The target is a Toprim domain-containing protein from Candidatus Woesearchaeota.

Target sequence: MILVPRRTNPKNIPDLDKIINWWKTLKKASLKNIIIVQRKRDSKALLNLRCKNVIYETKPLEDFIEKVYNKQKPVILLYDGTRPGDKAAEKIKSLLQQRKIKVNTRFRKLLYTFKDRTIAGIWKTIKRNAGSIRVQKELPLM

Starting nanobody, numbered sequentially along the chain: QVQLVESGGGLVQAGGSLRLSCAASGSISLALRMGWYRQAPGKQRELVAAIVLEVRQNYADSVKGRFTLSRDNAKNTVYLQMNSLKPEDTAVYYCNVRRRGDYWGQGTQVTVSS

All structures and binding effects described here are computed predictions, and none has been measured.

The first mutant, V55I with R99L, is about as good a predicted binder as the starting design, which remains the parent. In CDR2, Ile55 rests against the target's Arg50 just as valine did. In CDR3, Leu99 gives up arginine's salt bridge to the target's Asp17 and finds no stable partner, a loss that seems tolerable in this shifted pose.

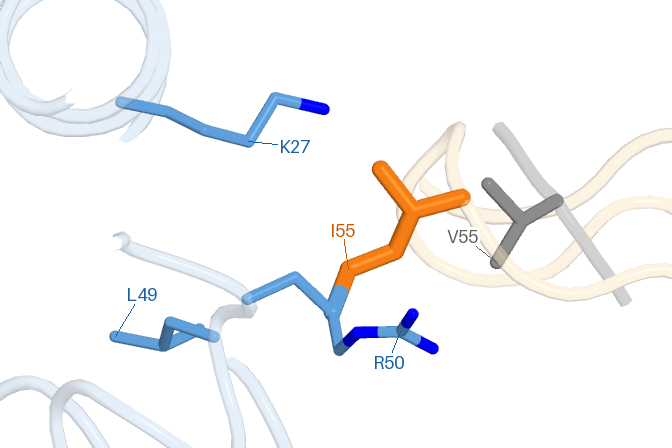
V55I beside the target's Lys27, Leu49 and Arg50, with the old side chain gray, the new one orange and target residues blue. These views use one predicted model apiece and draw its polar contacts as dashes; the text goes by what most predictions agree on, which may be fewer bonds.

E54T with D102N gives a far poorer predicted binder. Glu54 in CDR2 formed salt bridges with the target's Lys24 and Lys27, while Asp102 in CDR3 had no lasting contact. The mutant cannot be placed reliably on the target, so there are no new contacts to read, but losing the acid beside those lysines is the likelier cause.

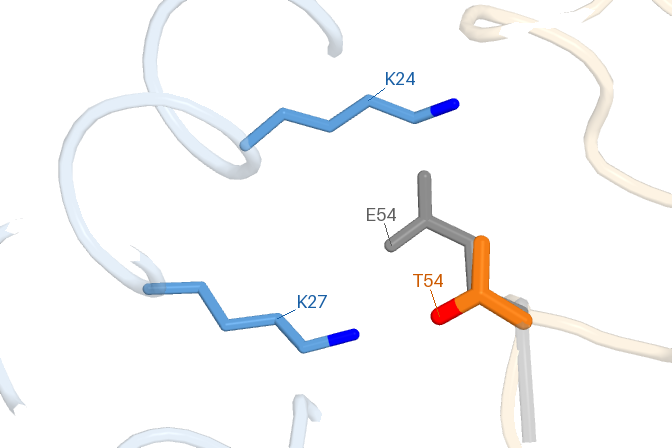
E54T, overlaid on the parent's pose, with the target's Lys24 and Lys27.

Combining V55S, R99L and R100L makes a poorer predicted binder. Ser55 hydrogen-bonds to the target's Arg50, but both CDR3 salt bridges to its Asp17 disappear. Leu99 only grazes the target, and Leu100 puts a nonpolar side chain against that aspartate. Since R99L was tolerated before, the cost may come from removing both arginines or from shrinking position 55.

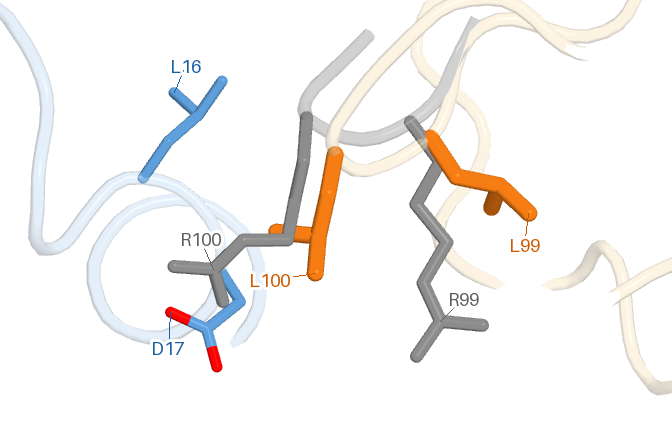
R99L and R100L near the target's Leu16 and Asp17, with the parent overlaid on the new pose.

With S29D and V55F, the nanobody is a better predicted binder, and this mutant becomes the parent. Asp29 in CDR1 keeps serine's backbone hydrogen bond to the target's Lys24. Phe55 retains the contact with the target's Arg50 and also reaches its Trp23. An aromatic ring suits both neighbors, making it the more plausible contributor, though the edits are not separated.

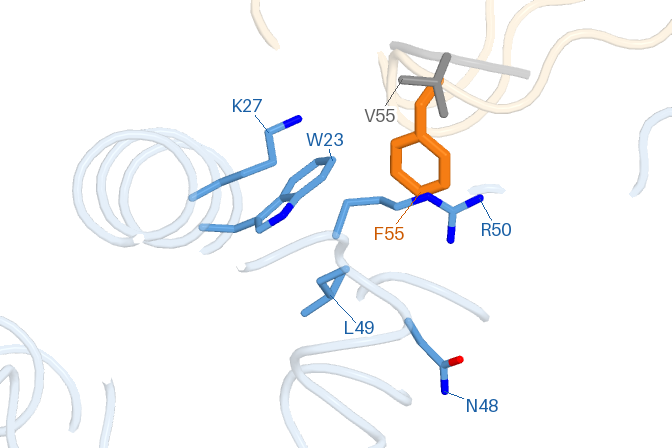
V55F among the target's Trp23, Lys27, Asn48, Leu49 and Arg50.

R56F and D102V leave predicted binding essentially unchanged, and neither is kept. Position 56 in CDR2 has no steady partner before or after. Val102 settles against the target's Pro10, where aspartate merely brushed its Gln136. As the pose moves, the binder's Arg98 swaps hydrogen bonds, so gains and losses may cancel.

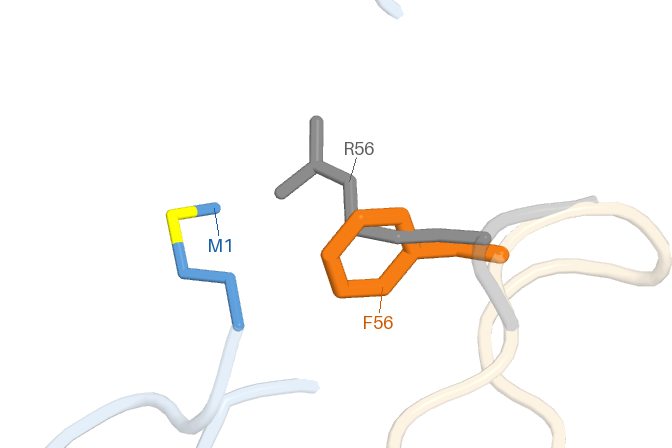
R56F with the target's Met1.

The mutant carrying D29R and R100N is neither a better nor a poorer predicted binder, so the parent stays. Arg29 keeps the backbone bond to the target's Lys24 and adds a hydrogen bond to its Asn21. Asn100 gives up the salt bridge to the target's Asp17, bonding instead to the backbone of its Ile13. Meanwhile, the binder's Leu47 and Asn58 slip off the target's Ile133.

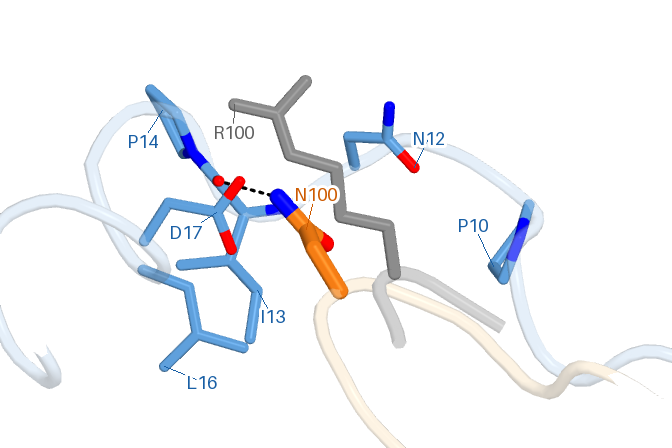
R100N beside the target's Pro10, Asn12, Ile13, Pro14, Leu16 and Asp17.

L30M plus E54I yields a much poorer predicted binder. In CDR1, Met30 still touches the target's Ile20 but trades its Asp17 for Asn21. Ile54 lies against the target's Trp23 and Lys24, yet cannot form salt bridges. The lost charge pairing probably outweighs the added packing, although methionine may share the blame.

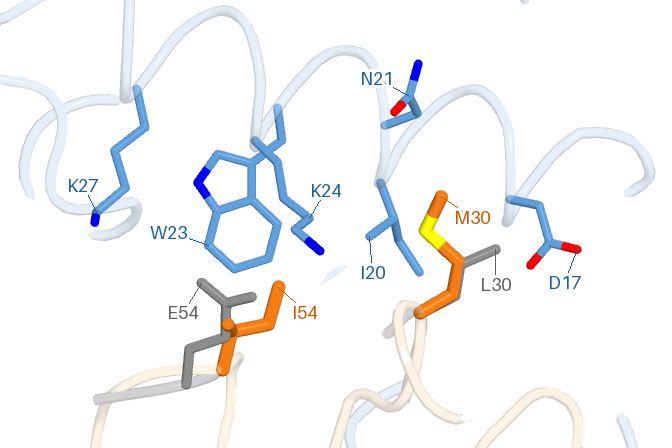
L30M and E54I with the target's Asp17, Ile20, Asn21, Trp23, Lys24 and Lys27.

Together, D29R, R56F and R100N produce a better predicted binder, and all three are carried forward. Arg29 again bonds to the target's Asn21, despite the like charge of nearby Lys24, while Asn100 loses arginine's salt bridge and makes only glancing contact. Phe56 now packs against the target's Arg50 and Val135, where arginine had no firm partner. D29R with R100N was neutral, so R56F makes the difference here. It brought no gain alongside D102V, suggesting that the ring helps only when the pose brings it within reach.

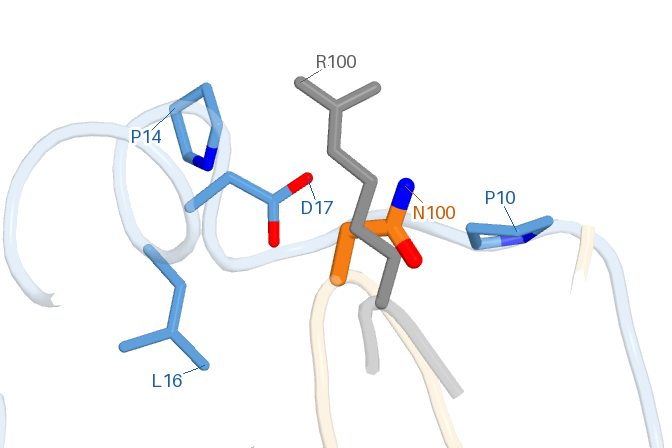
R100N near the target's Pro10, Pro14, Leu16 and Asp17.

E54L and R99G make for a far poorer predicted binder. Leu54 packs on the target's Trp23 and Lys24 but forfeits the salt bridge to that lysine, and Gly99 abandons the one to its Asp17. Every replacement of Glu54 so far has fared badly, though always alongside another edit.

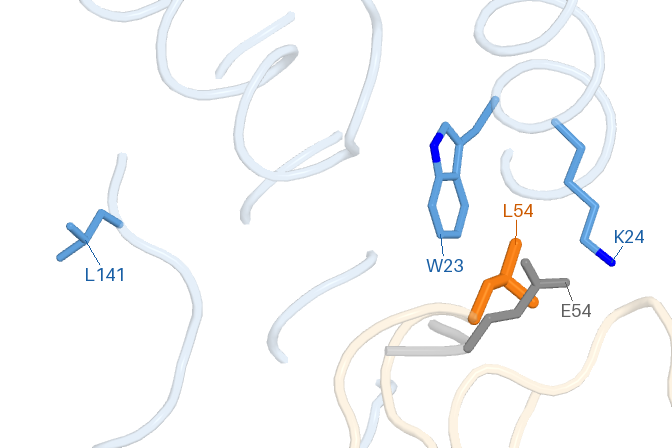
E54L with the target's Trp23, Lys24 and Leu141.

F56I with N100S is roughly the parent's equal as a predicted binder and is not adopted. Ile56 leaves the target's Arg50 and Val135 for its Leu139. Ser100 hydrogen-bonds to the target's Ile13 and Asp17, where asparagine was only loosely engaged. Either both edits are harmless or they offset each other.

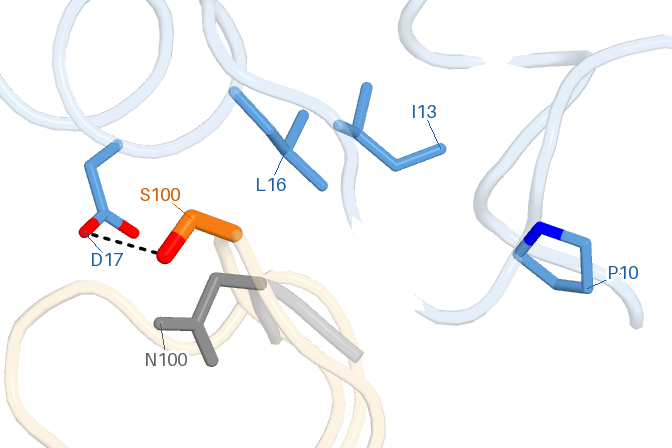
N100S beside the target's Pro10, Ile13, Leu16 and Asp17.

A poorer predicted binder results from N58S and R99N. In CDR2, the shorter Ser58 loses asparagine's hydrogen bond to the backbone of the target's Arg134. Neutral Asn99 only skims the target's Asp17, with which arginine formed a salt bridge. Either loss could contribute.

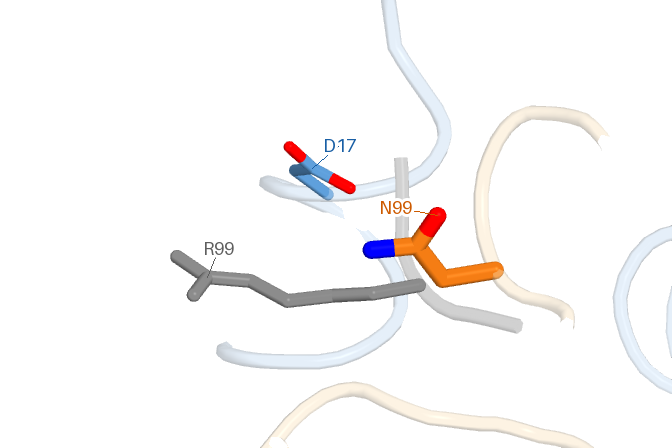
R99N with the target's Asp17.

The N100D, Y103K mutant is also a poorer predicted binder. Asp100 gains a hydrogen bond to the backbone of the target's Asp17, but brings a negative charge up to that acidic side chain. Position 103 in CDR3 has no stable contact as tyrosine or lysine, so repulsion is the simplest explanation.

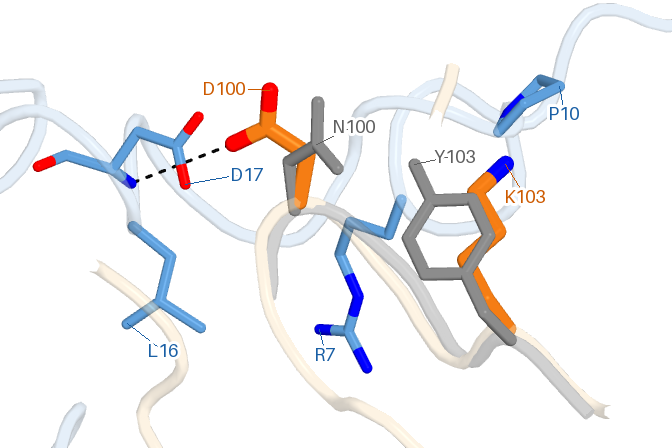
N100D and Y103K with the target's Arg7, Pro10, Leu16 and Asp17.

Pairing L53F with F55V gives a much poorer predicted binder. Phe53 in CDR2 keeps leucine's contacts with the target's Trp23 and Ile126 and reaches its Trp123 and Ala130, but loses Leu49. Val55 lets go of the target's Trp23 and Leu49 and hardly meets Arg50. Extra bulk at 53 apparently cannot replace the ring at 55, and may itself disturb the fit.

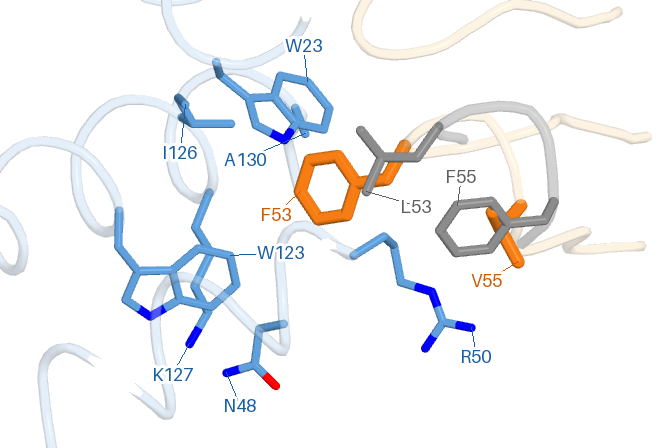
L53F and F55V, with the parent overlaid on the new pose, among the target's Trp23, Asn48, Arg50, Trp123, Ile126, Lys127 and Ala130.

F55T and F56T likewise make a far poorer predicted binder. Both threonines hydrogen-bond to the target's Arg50, but the rings' packing against its Trp23, Leu49 and Val135 is gone. The binder's Leu53 also loses the target's Leu49 and Ile126. Small polar groups seem a weak substitute for covering this largely hydrophobic patch.

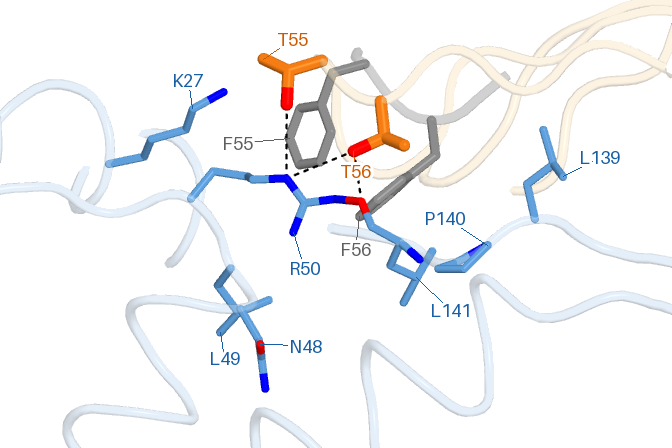
F55T and F56T with the target's Lys27, Asn48, Leu49, Arg50, Leu139, Pro140 and Leu141.

V52I with D102V is a better predicted binder and takes over as the parent. Ile52 in CDR2 only brushes the target's Ala130, whereas valine packed against Ala130 and Ile133. Val102 lightly touches the target's Thr8, where aspartate had no steady partner. These contacts do not explain the gain. It may come from the shifted pose, in which the binder's Arg98 reaches the target's Leu16 and Asn100 nestles against the stretch from Ile13 to Asp17.

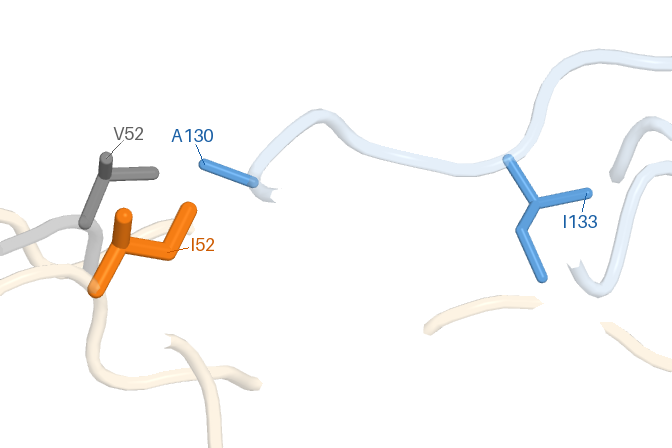
V52I beside the target's Ala130 and Ile133.

L30G and N100S give a far poorer predicted binder. Without a side chain, Gly30 loses leucine's packing on the target's Ile20 and Asn21. Ser100 keeps bonds to the target's Ile13 and Asp17 but drops those to the backbone of Pro14 and Leu16. Serine was tolerated earlier, which points toward the glycine, although Asn100 now has more to lose.

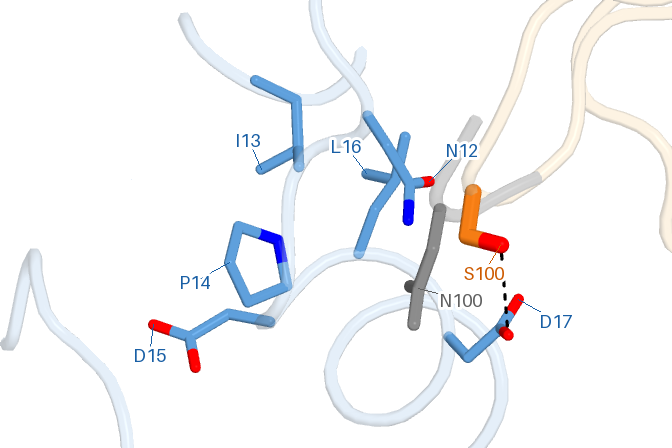
N100S along the target's Asn12, Ile13, Pro14, Asp15, Leu16 and Asp17.

The best design overall carries S29R, V52I, V55F, R56F, R100N and D102V. It is a far better predicted binder than the starting nanobody, with a confidently modelled interface.

Final sequence: QVQLVESGGGLVQAGGSLRLSCAASGSIRLALRMGWYRQAPGKQRELVAAIILEFFQNYADSVKGRFTLSRDNAKNTVYLQMNSLKPEDTAVYYCNVRRNGVYWGQGTQVTVSS

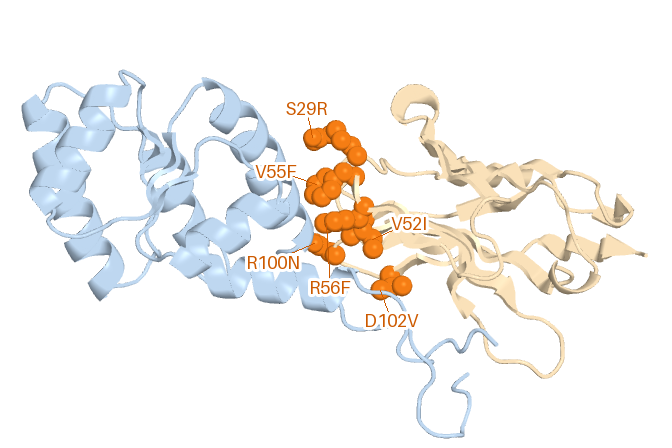
The final complex, with the target pale blue, the binder pale orange and side chains that differ from the start as orange spheres.

Against this target, the predictions favor a hydrophobic center flanked by complementary charges, though edits came in groups and individual roles are mostly inferred. On the binder, they favor Leu30 and Leu32 over the target's Ile20, Leu53 against its Trp23, Leu49 and Ile126, and an aromatic ring at 55 spanning Trp23, Leu49 and Arg50. A hydrophobic residue at 56 can help, depending on the pose.

Around that center, they favor Glu54 facing the target's Lys24 and, less strictly, Arg99 facing its Asp17. The binder's Arg98 bonds to the target's Lys11 and Asn129, while position 100 suits a neutral polar side chain such as asparagine that can bond to the target's backbone from Ile13 to Asp17. The changes to avoid are removing the acid at 54, placing an acid at 100, stripping the side chain from 30, and trading the ring at 55 for something small, even if it offers a hydrogen bond.